Engineer: The target is a heavy-metal-associated domain-containing protein from a Chloroflexota bacterium, possibly just one domain of it: MDRIELPVGGVTCGGCAGRVSKALLAVPGVTTALVNDDRSQVTIEGAALERHVLVSAIQDAGYQVLAPTMIALGADDGASCCGGSSEGCC

The starting antibody Fv, numbered sequentially along each chain, is: VH: QVQLQESGGGLVQPRGSLKLSCAASGFTFSGYNMNWVRQAPGKGLEWVARIYRKKFNSATYYADSVRDRFTISRDDSQSMLYLQMNNLKTEDTGIYYCVRDNFLIDDDYWGQGTTLTVSS VL: DIQLTQSPSSLAVSAGEKVTMNCKSSQNLLVEDLGQARLAWYRQKPGQSPKLLIYWDTERASGVPDRFTGSGSGTDFTLTISSVQAEDLAVYYCKQFSNGHTFGGGTKLEIK

Predicted complex (target, then binder):
């Protein structure tokens, strides 16, 4: 059983947290994917986890994985709204 | 427009072998997980195998009924999905669908199917 | 192994009527942190391949009309068609993706 914690960016609401969790649960070997209450981090548990695969899944869902000490430069709110049902979160 | 076109079905005797192909177009094939799902005549659907996208190391998974007899594979440069079927049994008879799945949902696009008949 | 039991096996209704069909799972499919279950619904029209209607128990796939609604309680799931149209003649399947992949036996919907 592996456990990986990733700092995340762009997770601004509960719908975003759900979308991050679903993206990670679609990765082979992932059994749990829990976004913390302030949406700054996701904890992932499973078997044979590879960090770069998990990072790719989060990025493909439209969110960021942050370095532990990195300050986001030039960041903006590129994801604009939560009005559409397909994306669910802004 | 997304297209999935299966081919390679036919009549085969029990214990025989056959390889199915699925040609994909209209999307970035390497970015999607792919599946085979089959349907026996007049029966329901049965998932057969999945191969994950390249970014997920192209991991493969099989239904117990076909484990060790079938091999799913993909060629991302040619946008092709394959199913090598060995030691075929009469219960393998059916329509075989090529299915694309999205990393946020399980299945999201199905081909038209190709028919396999395993009969003496 | 997770088994899915669909009911009824078939039904016939007039256009414009509301239709409800059920899928029961032998195991709980709920992901508690999400409040959603690992269950999908598919439609297979005569002579056609299946098409995804609902995923994650309640979410409509792209292009699916809003007359199709999914709901569930972790083991008991319902697909509802609020006003059936002639084009809805099909067999409907539920599918779980919690442990392996399993389809239900299907519900055949006929239009009078």
């Amino acid at each position: 059983m592996d456990r990986i914690e990733l700092p995340v960016g762009g997770v601004t609401c509960g719908g975003c947290a759900g979308r991050v969790s679903k993206a990670l649960l679609a990765v082979p070997g992932v059994t749990t994917a829990l976004v913390n209450d302030d949406r700054s981090q996701v904890t992932i548990e499973g078997a044979a986890l590879e960090r770069h695969v998990l990072v790719s899944a989060i990025q493909d869902a439209g969110y960021q994985v942050l370095a532990p000490t990195m300050i986001a430069l030039g960041a903006d709110d590129g994801a604009s709204c939560c009005g559409g049902s397909s994306e669910g979160c802004c | 427009q997304v297209q999935l076109q299966e081919s390679g079905g036919g009549l085969v005797q029990p214990r025989g072998s056959l390889k199915l192909s699925c040609a994909a177009s209209g999307f970035t094939f390497s970015g999607y997980n792919m599946n085979w799902v089959r349907q026996a005549p007049g029966k329901g659907l049965e998932w057969v195998a999945r191969i994950y996208r390249k970014k997920f190391n192209s991991a493969t998974y099989y239904a117990d009924s076909v484990r060790d007899r079938f091999t799913i594979s993909r060629d991302d440069s040619q946008s092709m999905l394959y199913l090598q079927m060995n030691n075929l049994k009469t219960e393998d008879t059916g329509i075989y669908y090529c299915v694309r799945d999205n990393f946020l949902i399980d299945d999201d696009y199905w081909g038209q199917g190709t028919t396999l008949t395993v009969s003496s | 192994d997770i088994q899915l039991t669909q009911s009824p096996s078939s039904l016939a209704v007039s256009a414009g009527e509301k239709v409800t069909m059920n899928c029961k799972s032998s195991q709980n499919l709920l992901v508690e942190d999400l409040g959603q279950a690992r269950l999908a619904w598919y439609r297979q029209k005569p002579g056609q391949s299946p098409k995804l209607l609902i995923y994650w128990d309640t979410e409509r796939a792209s292009g699916v009309p809003d007359r199709f609604t999914g709901s569930g309680s972790g083991t008991d799931f319902t697909l509802t068609i609020s006003s059936v149209q002639a084009e809805d003649l099909a067999v409907y399947y539920c599918k779980q993706f919690s442990n392996g992949h399993t389809f239900g036996g299907g519900t055949k919907l006929e239009i009078k």

Analyst: Every structure and binding outcome here is computed, and none is measured.

Engineer: With H: and L: marking the heavy and light chains, and target residues unprefixed, take H:F56I/H:A59F/H:F103M. H:Phe56 contacts Val27, Pro28, Val53 and Ala57, H:Ala59 has no steady partner, and H:Phe103 contacts Ala23, Asp60 and Ala61.

Analyst: The predicted effect is neutral, so the starting design remains the reference. H:Ile56 keeps only Val53, H:Phe59 reaches Pro28, and H:Met103 shifts to Ala26. Gains may offset losses.

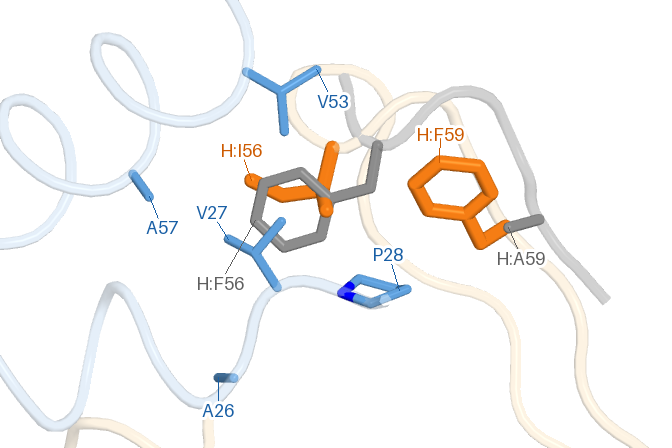
H:F56I/H:A59F near target Pro28 and Val53, with old side chains gray, new ones orange and target residues blue. These views use one predicted model apiece and draw its polar contacts as dashes; only those that persist from model to model count as bonds in the text.

Engineer: What about H:L104G? This CDR-H3 leucine rests against Ala23.

Analyst: It is predicted to bind worse. No reliable pose emerges, but glycine may cost nonpolar contact and loosen the loop.

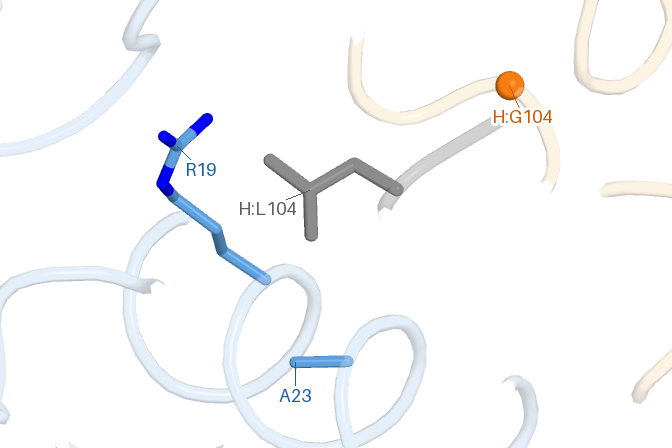
H:L104G laid onto the reference pose, with target Arg19 and Ala23.

Engineer: L:L34E replaces a CDR-L1 leucine lying against Gly18 and Lys22. How does it fare?

Analyst: It is strongly disfavored by the calculation, and its placement is uncertain. Despite the nearby lysine, this spot may need nonpolar packing more than a negative charge.

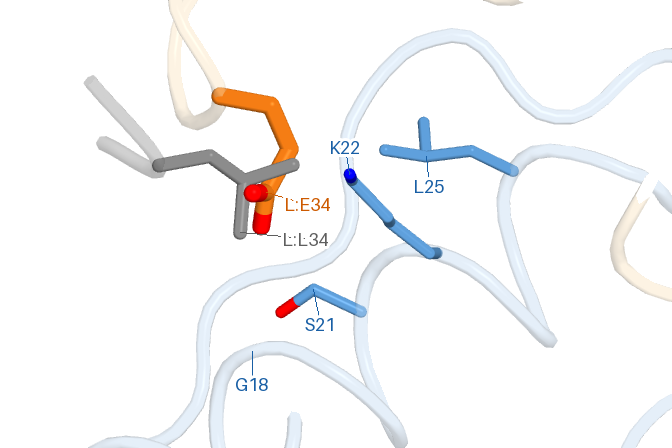
L:L34E with target Gly18, Ser21, Lys22 and Leu25.

Engineer: And H:R53K/H:F56Y/H:L104W? H:Arg53 forms a salt bridge with Asp60, H:Phe56 covers the patch around Val53, and H:Leu104 meets Ala23.

Analyst: Predicted binding is about the same, and the reference stays. H:Lys53 keeps the bridge, H:Tyr56 loses Ala57, and H:Trp104 spans Arg19, Lys22, Ala23 and Ala61. Wider contact need not bring a net gain.

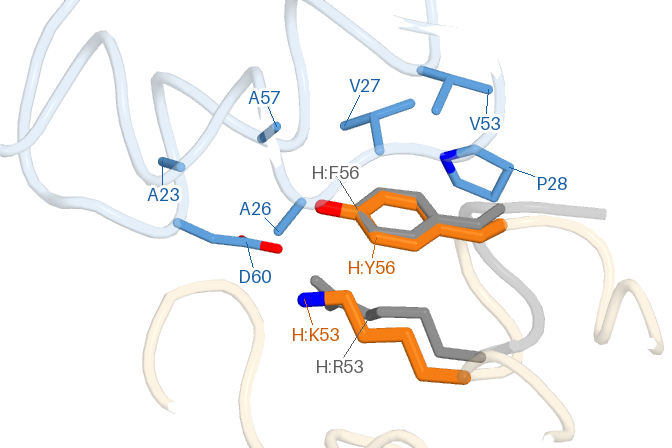
H:R53K/H:F56Y with target Pro28, Val53 and Asp60.

Engineer: H:L104Q/L:L34Y changes the leucine on Ala23 and the one on Gly18 and Lys22. What happens?

Analyst: The predicted effect is strongly negative, with no dependable pose. Losing two aliphatic side chains may be responsible, though their shares cannot be separated.

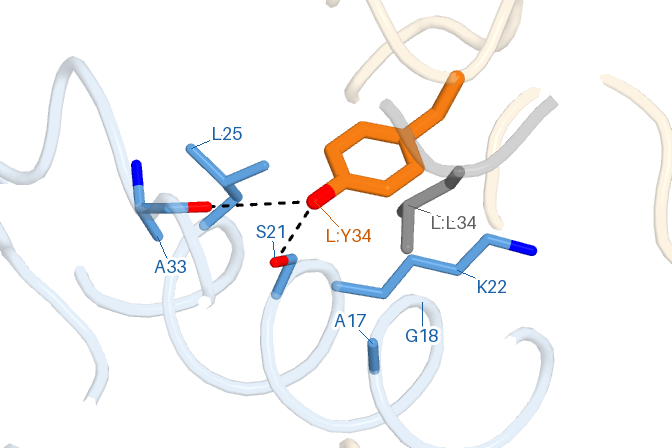
L:L34Y with target Gly18, Lys22 and Leu25.

Engineer: How about H:N57Y/L:L34Q? H:Asn57 hydrogen-bonds to Glu50, and L:Leu34 sits against Gly18 and Lys22.

Analyst: This variant is predicted to bind worse. Its contacts are unresolved. A preference for L:Leu34 would fit, but the heavy-chain edit could contribute.

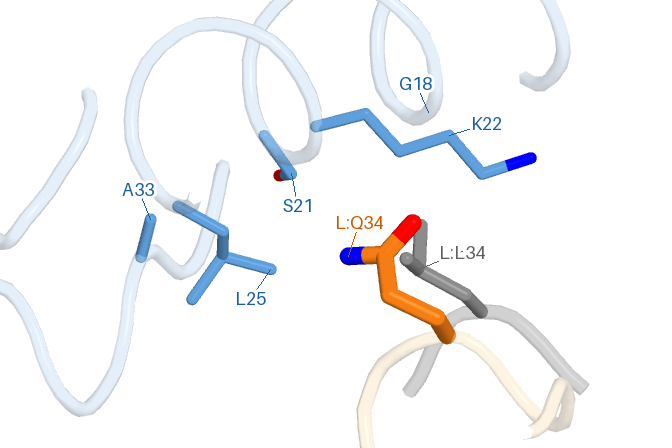
L:L34Q with target Gly18, Ser21 and Lys22.

Engineer: L:V31A shortens a CDR-L1 valine that only grazes Leu25. What follows?

Analyst: The calculation disfavors it and settles on no clear pose. So light a contact hardly explains that; the valine may also support its loop.

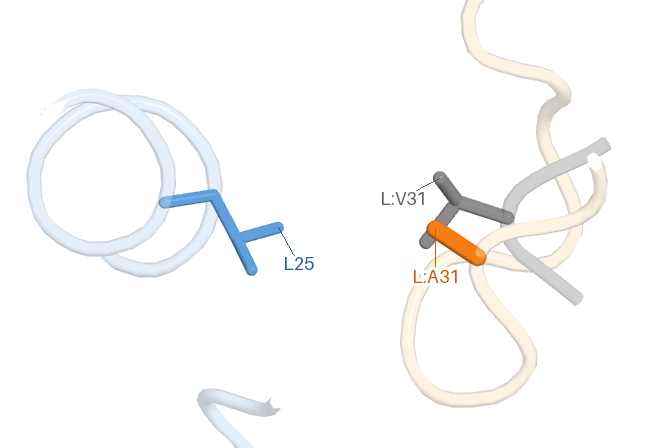
L:V31A beside target Leu25.

Engineer: What of H:F56W/H:F103V? H:Phe56 covers the patch around Val53, while H:Phe103 touches Ala23, Asp60 and Ala61.

Analyst: It is predicted to bind better and becomes the reference. H:Trp56 keeps Val27, Pro28, Val53 and Ala57, adds Ala26, and hydrogen-bonds to Ser56. H:Val103 has no stable contact, the H:Lys55 bridge to Asp60 is lost, and H:Leu104 eases off Ala23. The indole, a larger ring with a hydrogen-bond donor, plausibly outweighs those losses, although neither edit is tested alone.

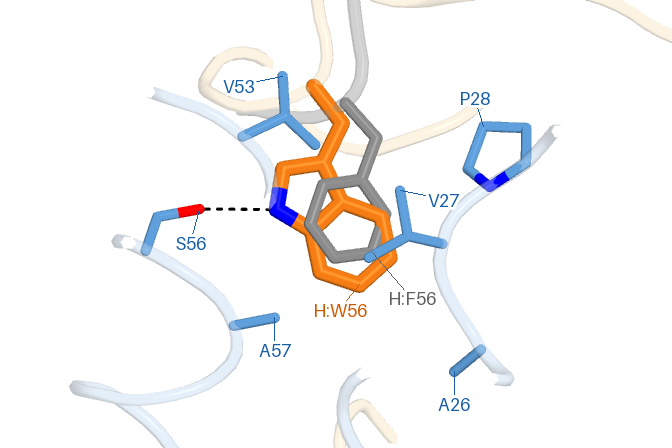
H:F56W with target Ala26, Pro28, Val53 and Ser56.

Engineer: And H:R53K/H:K55S? H:Arg53 pairs with Asp60, while H:Lys55 now just brushes His52, Val53, Ser56 and Asp60.

Analyst: The calculation has no real preference, so neither edit is kept. H:Lys53 holds the bridge, H:Ser55 hydrogen-bonds to Ser56, and H:Asn57 gains a hydrogen bond to His52. These bonds may merely replace ones to water.

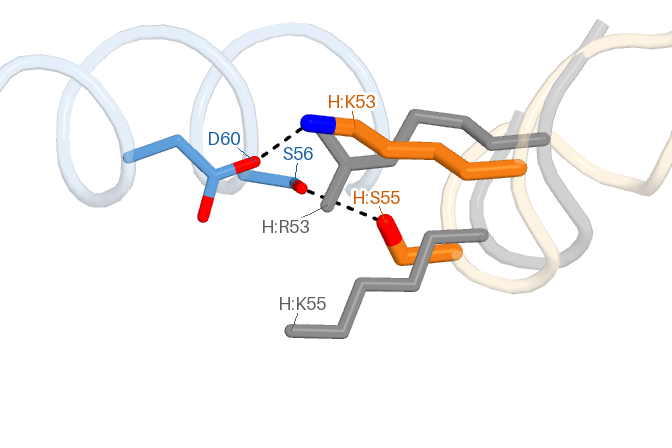
H:R53K/H:K55S with target Ser56 and Asp60.

Engineer: What does H:K55S do alone, replacing those same glancing contacts?

Analyst: Predicted binding is essentially unchanged, and the lysine stays. The serine again bonds to Ser56, apparently an even trade.

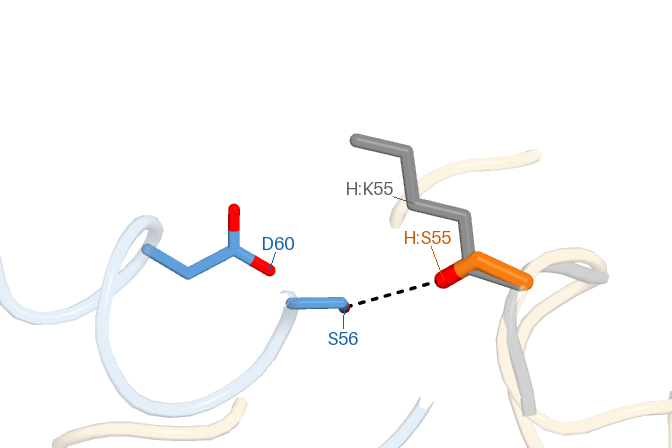
H:K55S with target Ser56 and Asp60.

Engineer: Consider H:R53K/H:D107G/L:H101Q. H:Arg53 bridges to Asp60, while H:Asp107 and L:His101 have no consistent target contact.

Analyst: The predicted effect is positive, and all three edits enter the reference. H:Lys53 retains the bridge, and the other two still lack steady partners, so contacts do not explain the gain. An indirect effect on the CDR3 loops is possible.

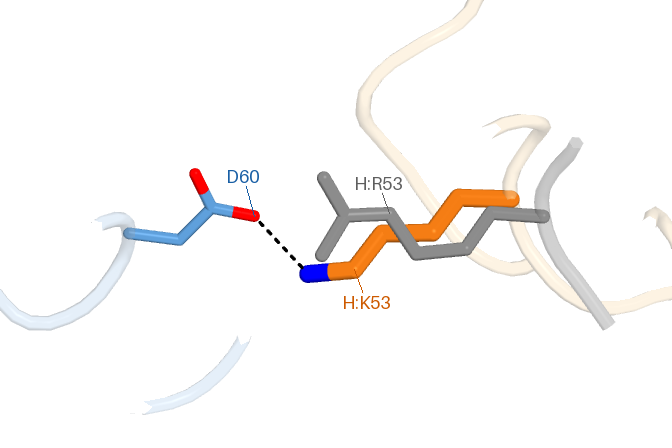
H:R53K beside target Asp60.

Engineer: How does H:Y52Q/H:I105V/L:L34M compare? H:Tyr52 lies against Pro28, H:Ile105 skims Arg19, and L:Leu34 meets Gly18 and Lys22.

Analyst: It is predicted to bind far worse. H:Gln52 still touches Pro28, H:Val105 has no steady partner, and L:Met34 contacts Ser21, Lys22 and Leu25. L:Arg38 gains a hydrogen bond to the Leu25 backbone. Losing the ring against proline, or the leucine's fit at Gly18, could be the cost.

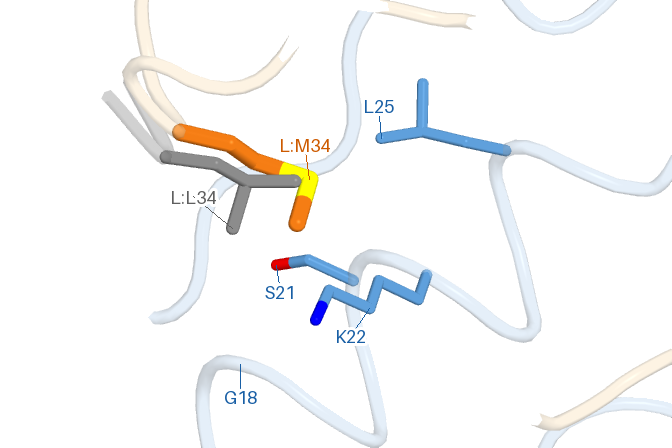
L:L34M with target Gly18, Ser21, Lys22 and Leu25.

Engineer: And H:N57I/H:I105W? The asparagine bonds to Glu50, and the isoleucine skims Arg19.

Analyst: The predicted effect is neutral, leaving the reference in place. H:Ile57 only grazes Pro28, H:Tyr61 loses its contact with that proline, and H:Trp105 reaches Ala61. The added packing may compensate for the losses.

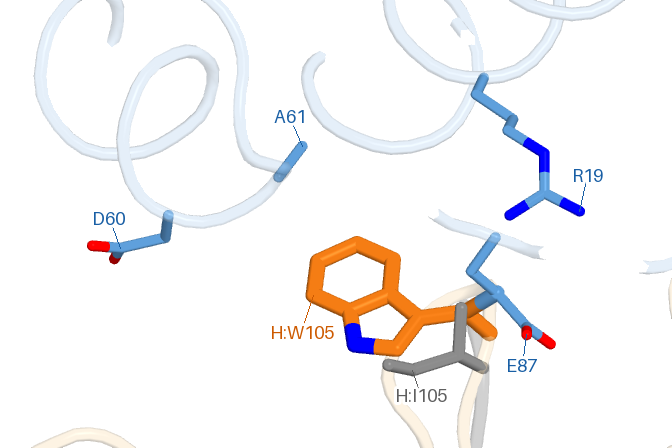
H:I105W with target Arg19, Asp60 and Ala61.

Engineer: H:Y52W exchanges the ring resting on Pro28. What is the result?

Analyst: The calculation strongly disfavors it. H:Trp52 still meets Pro28, but H:Tyr61 loses Pro28 and H:Trp56 loses Ala57. The bulkier ring probably displaces its neighbors.

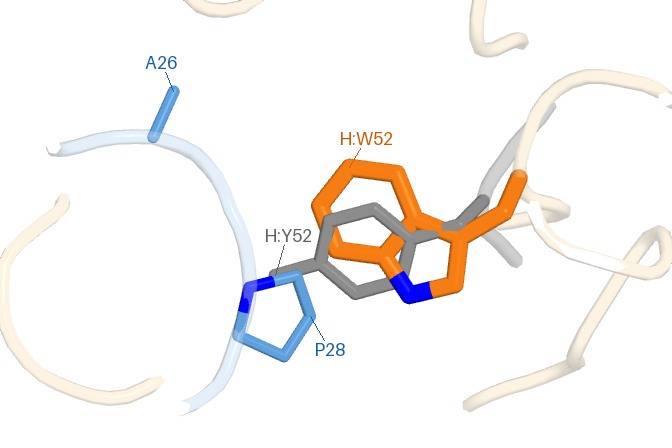
H:Y52W with target Ala26 and Pro28.

Engineer: What about L:W56Q, at the CDR-L2 tryptophan lying against Lys22?

Analyst: That is predicted to bind much worse, and no trustworthy pose results. An aromatic face suits lysine's long chain and positive charge, and glutamine probably cannot replace it.

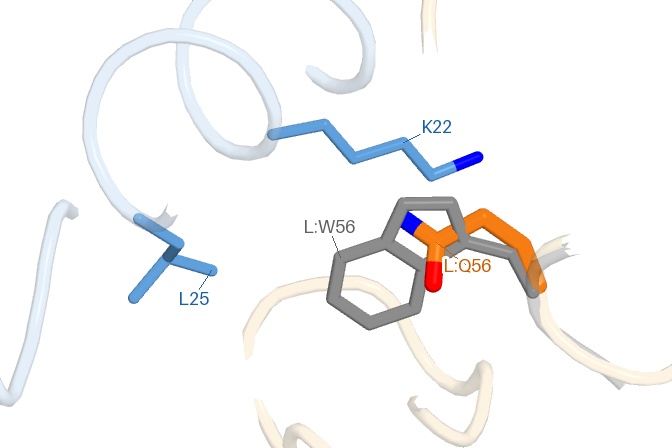
L:W56Q laid onto the reference pose, with target Lys22 and Leu25.

Engineer: Take H:L104V/L:E59D. H:Leu104 now lightly touches Arg19, Lys22, Ala23 and Ala61, and L:Glu59 forms a salt bridge with Lys22.

Analyst: It is predicted to bind about equally well and is not adopted. H:Val104 brushes Arg19 and Ala61, and L:Asp59 keeps the bridge. Leu25 gains contact with L:Trp56 and a backbone hydrogen bond from L:Arg38. Both edits preserve side-chain chemistry, which may explain the tolerance.

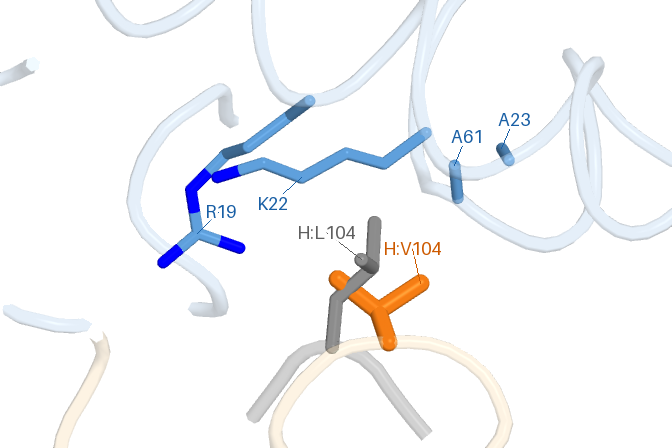
H:L104V with target Arg19, Lys22, Ala23 and Ala61.

Engineer: And L:D33Y? This CDR-L1 aspartate sits against the target's Leu34.

Analyst: It is favored by the calculation and becomes the reference. L:Tyr33 contacts target Ala33 and Leu34 and hydrogen-bonds to the Ala33 backbone, while L:Leu34 gains Ser21. Tyrosine likely suits this strand by offering a ring to its nonpolar side chains and a polar group to its backbone.

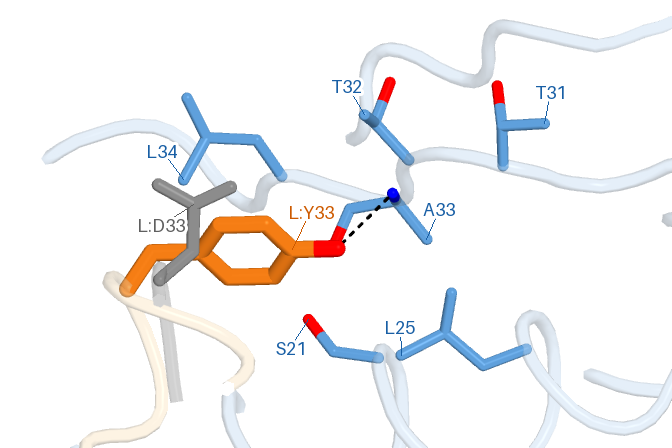
L:D33Y with target Leu25, Ala33 and Leu34.

Engineer: Which design is best overall?

Analyst: The one carrying H:R53K/H:F56W/H:F103V/H:D107G/L:D33Y/L:H101Q, which has a confidently modelled interface and is predicted to bind far better than the start: VH: QVQLQESGGGLVQPRGSLKLSCAASGFTFSGYNMNWVRQAPGKGLEWVARIYKKKWNSATYYADSVRDRFTISRDDSQSMLYLQMNNLKTEDTGIYYCVRDNVLIDGDYWGQGTTLTVSS VL: DIQLTQSPSSLAVSAGEKVTMNCKSSQNLLVEYLGQARLAWYRQKPGQSPKLLIYWDTERASGVPDRFTGSGSGTDFTLTISSVQAEDLAVYYCKQFSNGQTFGGGTKLEIK

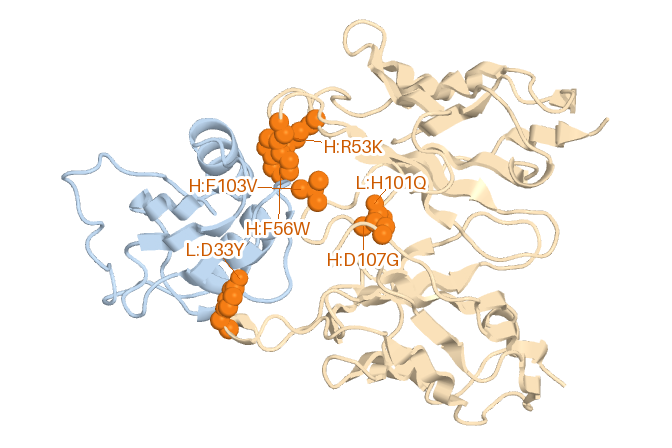
The final complex, with the target pale blue, the binder pale orange and side chains that differ from the start as orange spheres.

Engineer: What does this target want from a binder?

Analyst: On the heavy chain, the predictions favor aromatic cover for the nonpolar patch: H:Trp56 across Ala26, Val27, Pro28, Val53 and Ala57, with H:Tyr52 and H:Tyr61 against Pro28. Polar partners surround it. In the final model H:Lys53 and H:Lys55 both pair with Asp60 and H:Asn57 bonds to Glu50, although the latter two binder residues appear replaceable.

On the light chain, they favor surrounding Lys22 with aromatic L:Trp56, hydrogen-bonding L:Gln36 and an acid at L:59. Beside these, they favor aliphatic L:Val31 and L:Leu34 on the helix and L:Tyr33 on the strand.

They argue against glutamate at L:34, alanine at L:31, glutamine at L:56, glycine at H:104 and tryptophan at H:52. Every variant replacing L:Leu34 or H:Tyr52 is predicted to bind worse, though most carry other edits too, so those two residues are safest left in place.